# Fitting a nanobody around a methionine of ferrous iron transport protein A

Let's begin with a methionine. It sits on a helix of our target, bacterial ferrous iron transport protein A, and two loops of a nanobody gather around its flexible, nonpolar side chain.

Here is the target: MNSESFNPAHLMPLSLIPTGHSVVLRRVGAGDGIASRLAAMGVLPGTTIEVRHNDRHGPIILGVNGGRVMLGRGMASKMSVQDS

And here is the starting nanobody: QVQLQESGGGLVQPGGSLRLSCAASGLTLSLFDASWYRQAPGKERELVATTYSSDGSTQYADSVKGRFTISRDNAKNTVSLQMNSLKPEDTAVYYCNLLNPDPDFVIEYWGQGTQVTVSS

Co-folded model of the target and the binder:
């Protein structure tokens, strides 16, 4: 995110969302096929995500649709979320 | 929206049979390893059986080998557990579990559970 650019939606990288917060997934900006794979596994734009663990240096643990997702920080930085 | 719904539990006499079913919606089952777990009162949840998405192979807890059979039907998006020669020790809540260990992310879902009671 560039400090000169204003986002009219309140979008942030998932990697920056603190433990205990819930957000809504808006975009997956990763490479080919990752958005489609996540969708096939039940993780879609519009999905509410609870951040269960983010200590800023390891994998991030999420609650999604009653399930659990663990992902690396690189992937989390490519997922755009909106504060709910 | 993802849902896992177990069914087929109930009360059965020792030596009887039950077939559990786990119907999945909101996801593509063929992408997941599928397992059944069980939890008896006062005990930790334990793995019963697994069917792997990669090659269709299966694994079973020693306590159920030869009596239980896990299967999947990807066309119906269901996982089943055929339980034969049931014993009182099989009494537990049985849970469906789906796991996809993608290199970039791990995704896991649990069902709500179905009660199996084996009693004379």
């Amino acid at each position: 995110m560039n400090s000169e650019s204003f986002n009219p939606a309140h979008l942030m990288p998932l990697s920056l969302i603190p433990t205990g917060h819930s957000v809504v997934l808006r975009r997956v900006g990763a490479g080919d096929g990752i958005a489609s794979r996540l969708a096939a596994m039940g993780v879609l734009p519009g999905t509410t995500i609870e951040v269960r663990h983010n200590d800023r240096h390891g994998p991030i643990i999420l609650g999604v649709n009653g399930g659990r997702v663990m992902l690396g920080r690189g992937m989390a930085s490519k997922m755009s979320v909106q504060d709910s | 929206q993802v849902q896992l719904q177990e069914s087929g539990g109930g009360l059965v006499q020792p030596g009887g049979s039950l077939r559990l079913s786990c119907a999945a919606s909101g996801l593509t089952l063929s992408l997941f390893d599928a397992s059944w777990y069980r939890q008896a009162p006062g005990k930790e949840r334990e793995l019963v059986a697994t069917t792997y998405s990669s090659d269709g192979s299966t694994q079973y807890a020693d306590s159920v080998k030869g009596r239980f059979t896990i299967s999947r039907d990807n066309a119906k998006n269901t996982v089943s557990l055929q339980m034969n020669s049931l014993k009182p020790e099989d009494t537990a809540v049985y849970y469906c579990n789906l796991l996809n260990p993608d290199p970039d992310f791990v995704i896991e879902y649990w069902g709500q559970g179905t009660q199996v009671t084996v009693s004379s």

Every structure and binding change we discuss is a computational prediction, not an observation. Numbering is sequential along each chain, without an antibody scheme.

Our methionine is target M41. Against it the binder places L27, L31 and F32 from CDR1, and N100, F105 and I107 from CDR3. Nearby, binder V106 and E108 form backbone hydrogen bonds with a target strand, at M70 and R68 respectively, while binder D102 makes a salt bridge with target R37.

Each trial modifies the best design so far, which we call the reference, and is judged against it.

## 1. L31V and I107N

We start with L31V in CDR1 and I107N in CDR3, a pair predicted to destabilize the complex. Valine 31 still touches target A40 but no longer reaches M41, and binder L27 loses M41 too. Asparagine 107 stays against target M41 and V69 and adds a hydrogen bond to the R68 backbone, while binder Y109 picks up target N65. Those gains probably cannot repay a thinner, more polar covering around the methionine.

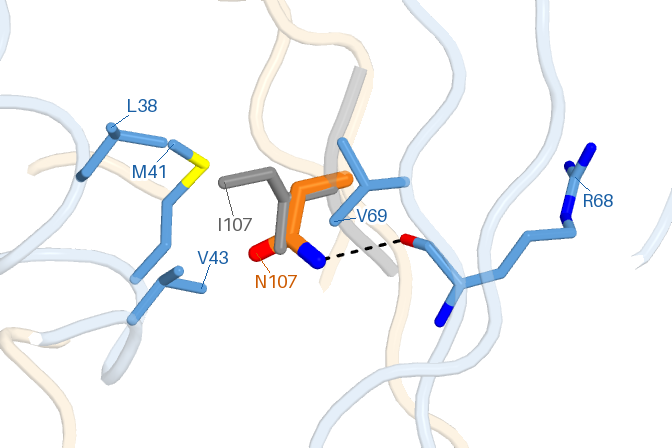
Binder I107N, old side chain in gray and new in orange, with target M41, R68 and V69 in blue. Each close-up shows one of several predicted models, with close polar atoms joined by dashes; only those that persist from model to model count as bonds in the text.

## 2. N100D and V106L

Together, the CDR3 substitutions N100D and V106L are predicted to be very harmful. In the reference, binder N100 lies against target M41, and binder V106 against target M70. The variant has no reliable bound arrangement, so we cannot read its contacts. One suspicion is that aspartate brings a charge too close to the nonpolar M41.

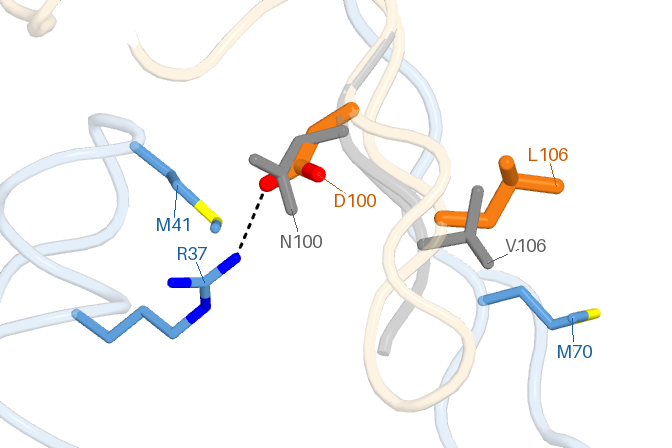
Binder V106L and N100D near target R37, M41 and M70.

## 3. N100W, D104Y and I107W

Now CDR3 takes N100W, D104Y and I107W, and the prediction is strong destabilization, with no dependable pose. Binder positions 100 and 107 already touch target M41, so two tryptophans may simply not fit. Binder D104 only grazes the target around M70 and M75, though we cannot rule out a cost from its tyrosine.

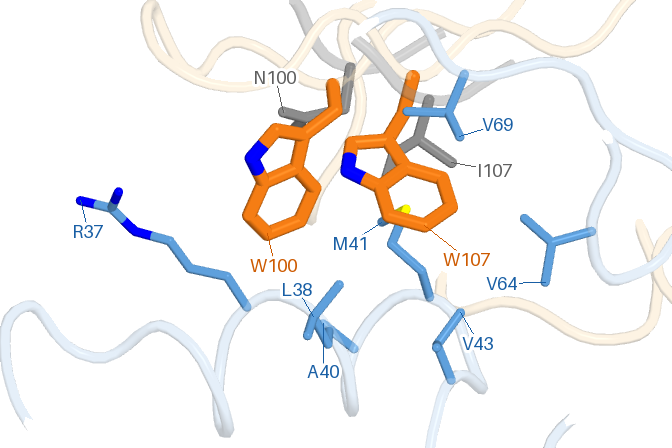
Binder I107W and N100W with target L38, M41 and V69.

## 4. T28F and V106F

Phenylalanine goes into both loops with T28F and V106F, which are predicted to be harmless but no improvement. Both positions keep their backbone hydrogen bonds. Binder F28 adds packing against target A40, and binder F106 rests on target M70 as valine did. Apparently there is room for a ring at both sites. The starting design remains our reference.

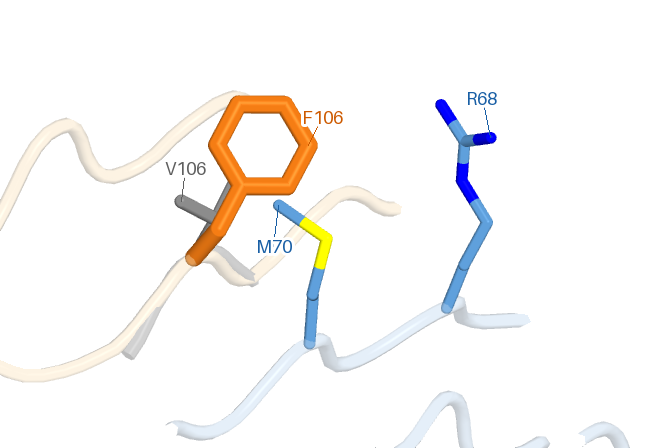
Binder V106F beside target R68 and M70.

## 5. F32K

A lone CDR1 substitution, F32K, is predicted to destabilize the complex severely. The original ring lies against target M41, and with lysine the binder finds no convincing placement. Aromatic rings pair well with methionine sulfur, whereas a lysine charge prefers water, which plausibly explains the loss.

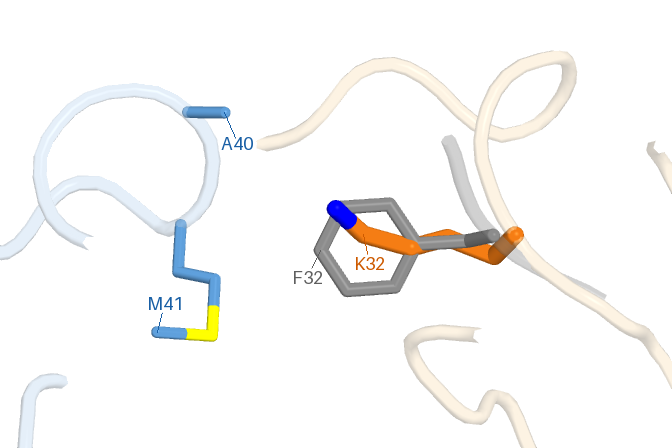
Binder F32K next to target A40 and M41.

## 6. E108Y

What about E108Y in CDR3? It is predicted to be harmful. The backbone hydrogen bond to target R68 survives, but tyrosine merely leans on the arginine where glutamate formed a salt bridge. Since nothing else is substituted, we can infer that charge pairing is worth more here than a ring's packing.

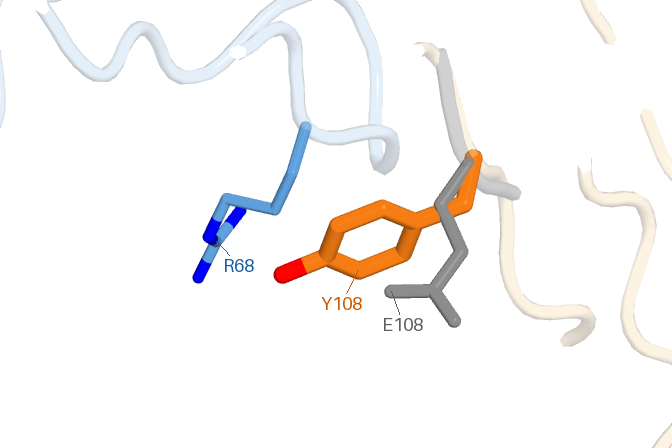
Binder E108Y alongside target R68.

## 7. L27P, F105I and V106G

Combining L27P, F105I and V106G is predicted to do great harm, and no trustworthy pose emerges. In the reference, binder L27 touches target M41, binder F105 spans target L38, M41 and L71, and binder V106 covers target M70. We are removing nonpolar surface, and proline and glycine may also disturb the loops, so the blame cannot be divided.

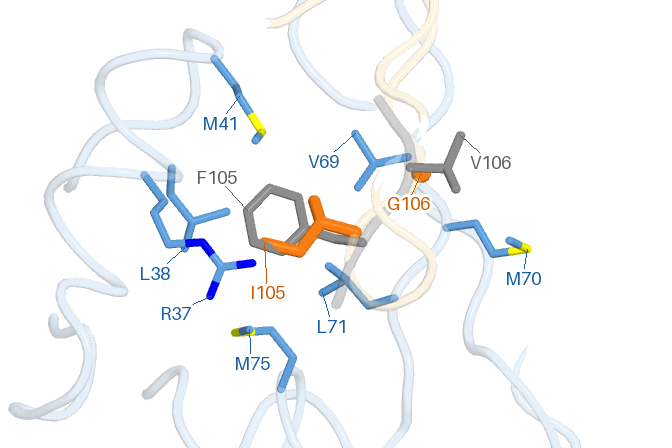
Binder F105I and V106G with target L38, M41, M70 and L71.

## 8. F32Y, D104K and Y109I

Next come F32Y, D104K and Y109I, predicted to be strongly destabilizing. Binder Y109 normally hydrogen bonds to the backbone of target M41 and lies on G67, and isoleucine has neither its hydroxyl nor its reach. Lysine 104 might also repel target R37, and position 32 gains a polar group near the methionine. Without a credible pose, these remain guesses.

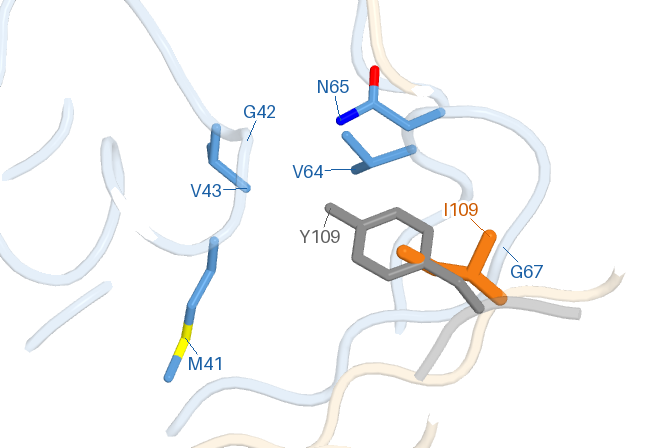
Binder Y109I near target M41, N65 and G67.

## 9. L27N, D104N and Y109R

With L27N, D104N and Y109R, the complex is predicted to be greatly destabilized, and its geometry is uncertain. Two binder partners of target M41, L27 and Y109, become polar and charged respectively, while the peripheral D104 loses its charge. A less greasy setting for the methionine is a reasonable explanation.

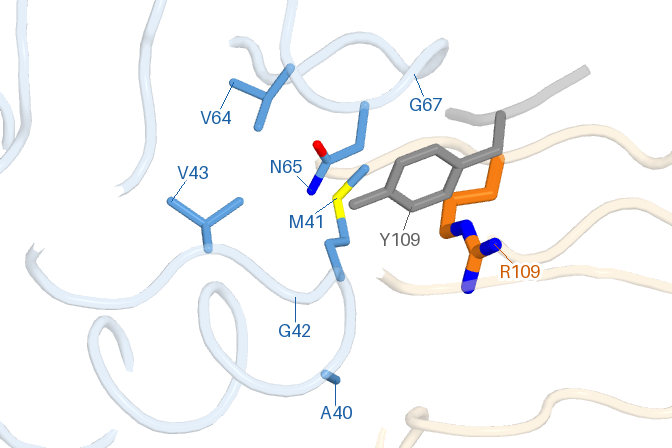
Binder Y109R with target A40, M41 and G67.

## 10. G26S, L31F and V106N

The set G26S, L31F and V106N is predicted to be very harmful, leaving no pose we can interpret. Binder G26 starts out just brushing target A39 and G42. Phenylalanine 31 may crowd target A40 and M41, where leucine fits, and asparagine 106 may suit target M70 less well than valine.

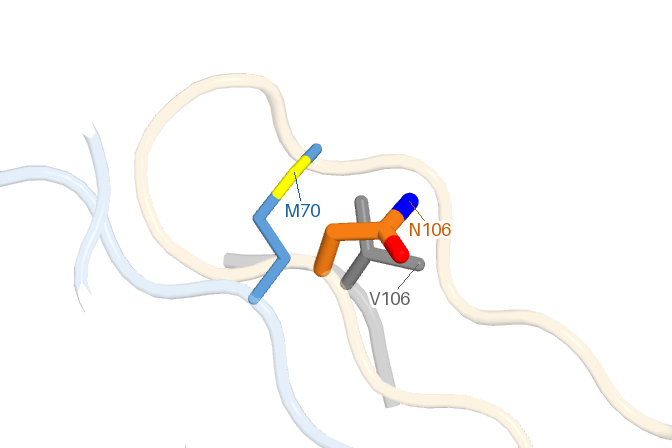
Binder V106N beside target M70.

## 11. F32D, D102E and E108S

Severe destabilization is predicted when F32D, D102E and E108S come together.

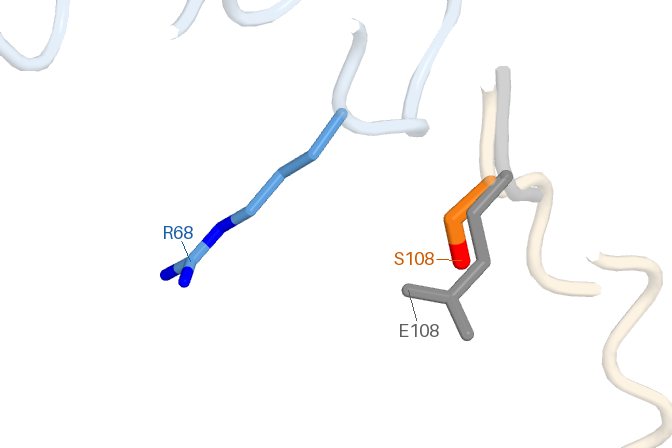
Binder E108S next to target R68.

## 12. G26L, N100Y and Y109R

Here G26L, N100Y and Y109R are predicted to harm the complex greatly, and the binder has no settled position. Leucine adds bulk at the rim, tyrosine 100 may crowd target M41, and arginine displaces the tyrosine that bonded to that methionine's backbone. Every replacement of binder Y109 so far has fared badly, but always in company.

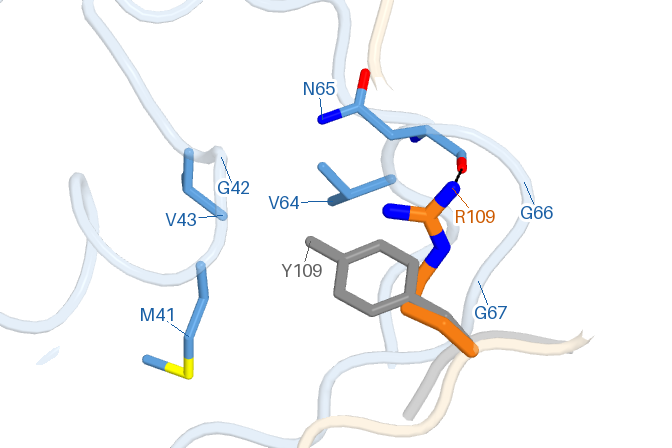
Binder Y109R near target M41, G42, N65 and G67.

## 13. G26P, F105Y and I107V

We try G26P, F105Y and I107V, a combination predicted to destabilize the complex. Tyrosine 105 keeps the old ring's contacts, adds packing on target R37 and M75, and hydrogen bonds to R37. Valine 107 retains target M41 and V69, and proline 26 stays peripheral. The contacts don't explain this loss, and they remind us that touching more need not mean a better design.

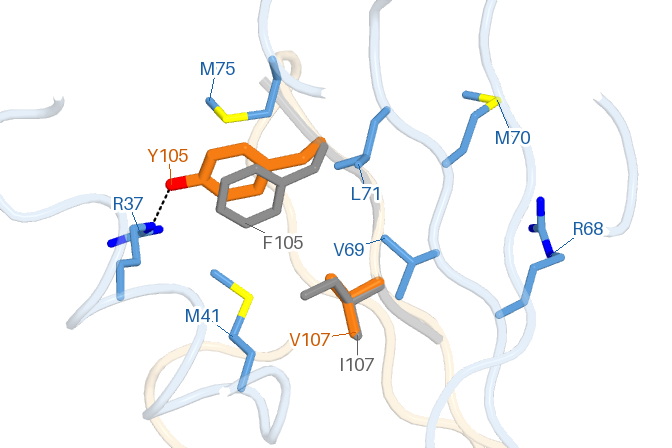
Binder F105Y and I107V with target R37, M41, V69 and M75.

## 14. F32W and D102S

Pairing F32W with D102S is predicted to be highly destabilizing, with no reliable structure. Serine cannot keep the salt bridge from binder position 102 to target R37, and tryptophan may be too large against target M41. Neither is tested alone, although every variant lacking binder F32 has done very poorly.

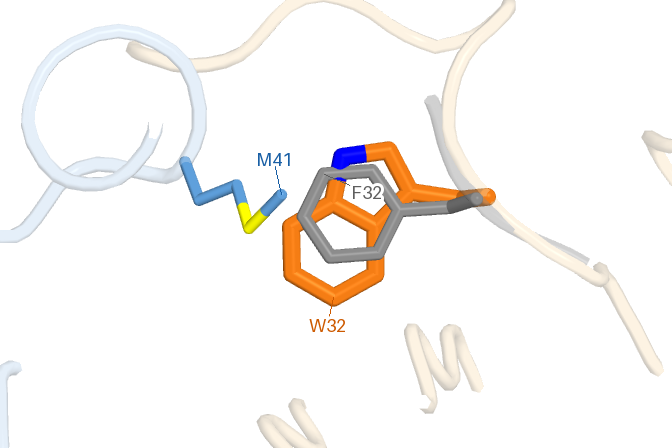
Binder F32W beside target M41.

## 15. I107V

Now take I107V by itself: it is predicted to stabilize the complex. Valine touches target M41 and V69 just as isoleucine did, so the contacts offer no explanation; perhaps the shorter side chain fits more comfortably. This suggests that the loss in trial 13 involved G26P, F105Y or both. The I107V design becomes our reference.

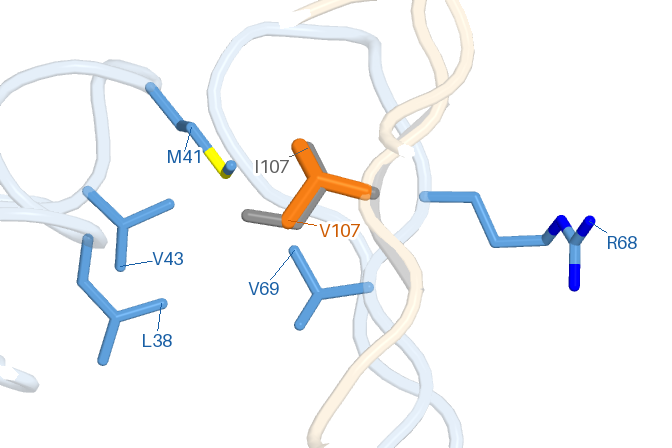
Binder I107V among target L38, M41, V43 and V69.

## 16. T28I, P101D and V106T

On that background, T28I, P101D and V106T are predicted to be helpful. Isoleucine 28 keeps the backbone bond to target A40 and adds packing there. Threonine 106 preserves both the backbone bond and the packing with target M70. Binder position 101 has no lasting target contact before or after, and binder F105 loses target L71.

It is tempting to credit the A40 packing, but phenylalanine supplied that in trial 4 without a net gain. All three substitutions go forward, with the credit unassigned.

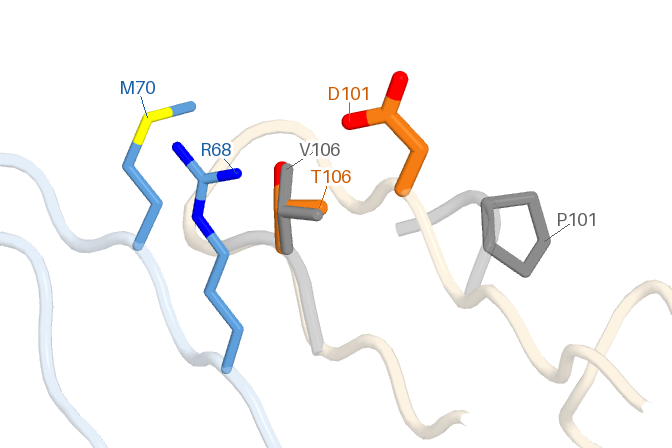
Binder V106T and P101D, with target R68 and M70.

## 17. I28P, T106V and V107I

This trial joins I28P to two reversals, T106V and V107I, and is predicted to be harmful. Positions 106 and 107 keep their partners. Proline 28, which has no amide hydrogen to donate, loses the backbone bond to target A40 and scarcely touches it, while binder L27 comes off target M41. Both a loosened CDR1 and the return of isoleucine 107 may contribute. We keep the trial 16 reference.

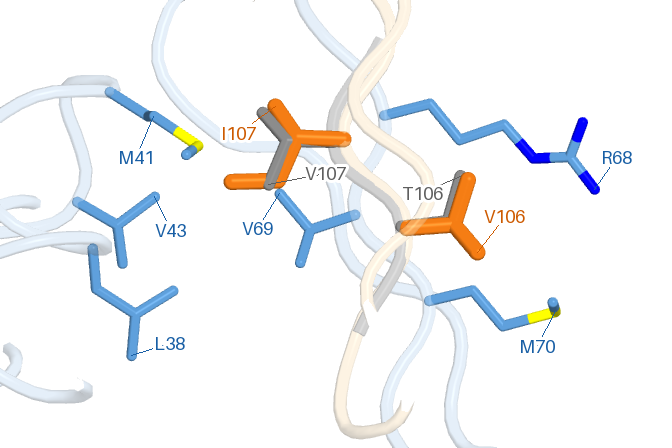
Binder V107I and T106V near target M41, V69 and M70.

## 18. V107F and E108P

The neighboring substitutions V107F and E108P are predicted to destabilize the complex greatly. No dependable pose results, so we reason from the reference. Phenylalanine probably overfills the space by target M41 and V69, and proline would be expected to disrupt backbone pairing with target R68.

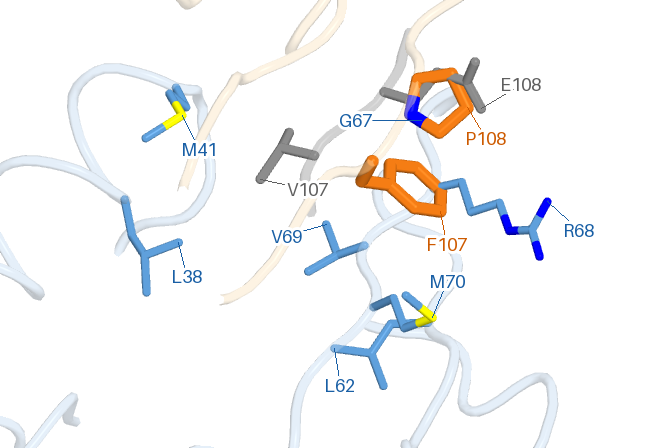
Binder V107F and E108P laid onto the earlier design's pose, with target M41, R68 and V69.

## 19. D102S and D104E

Two CDR3 aspartates change in D102S and D104E, and the pair is predicted to stabilize the complex. Serine 102 trades the salt bridge with target R37 for a hydrogen bond. The longer glutamate 104 takes over that bridge, keeps the packing on target M75 and reaches I34. Binder F105 also gains contact with target R37. Moving the charge seems to engage this arginine more fully, though neither substitution is isolated. Both are kept.

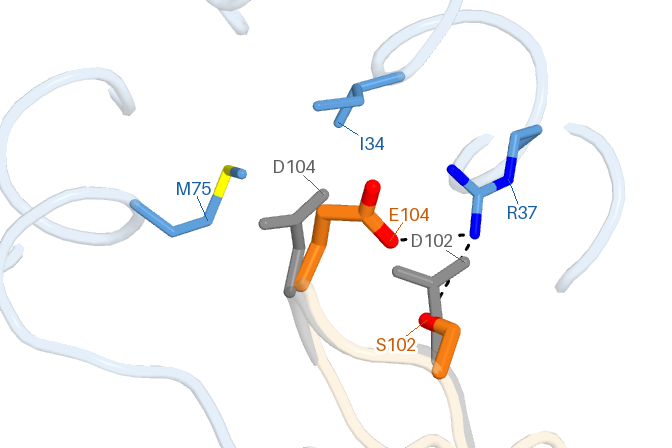
Binder D104E and D102S with target I34, R37 and M75.

## What this target wants from a binder

The best design is the one from trial 19, carrying T28I, P101D, D102S, D104E, V106T and I107V. It is predicted to form a far more stable complex than the starting nanobody, with a confidently modelled interface.

Here is its sequence: QVQLQESGGGLVQPGGSLRLSCAASGLILSLFDASWYRQAPGKERELVATTYSSDGSTQYADSVKGRFTISRDNAKNTVSLQMNSLKPEDTAVYYCNLLNDSPEFTVEYWGQGTQVTVSS

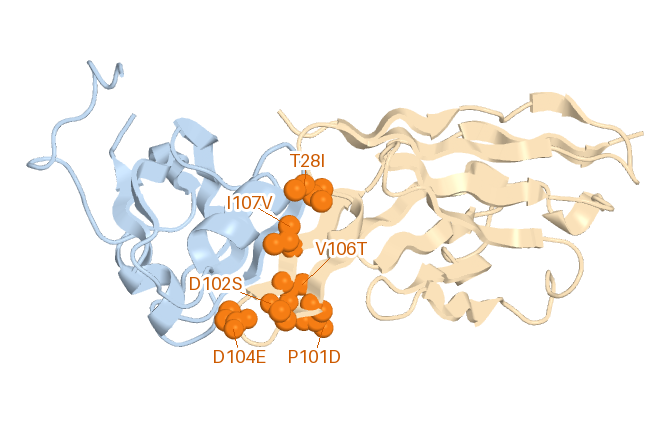
The whole final complex, target in pale blue and binder in pale orange, with side chains that differ from the start as orange spheres.

So what do the predictions favor? First, a snug, largely nonpolar enclosure for target M41, built from binder L27, L31, F32, N100, F105 and V107, with Y109 bonding to the methionine's backbone. Single substitutions support phenylalanine over lysine at 32 and valine over isoleucine at 107.

Second, they favor intact backbone hydrogen bonds from binder positions 28, 106 and 108 to target A40, M70 and R68. Positions 28 and 106 accept several side chains, with isoleucine and threonine in the best design.

Third, they favor acidic partners for the arginines: binder E108 for target R68, and binder E104, supported by S102, for target R37.

They argue against charge or extra bulk around target M41, and against proline where the backbone pairs, although most of that evidence comes from combined substitutions.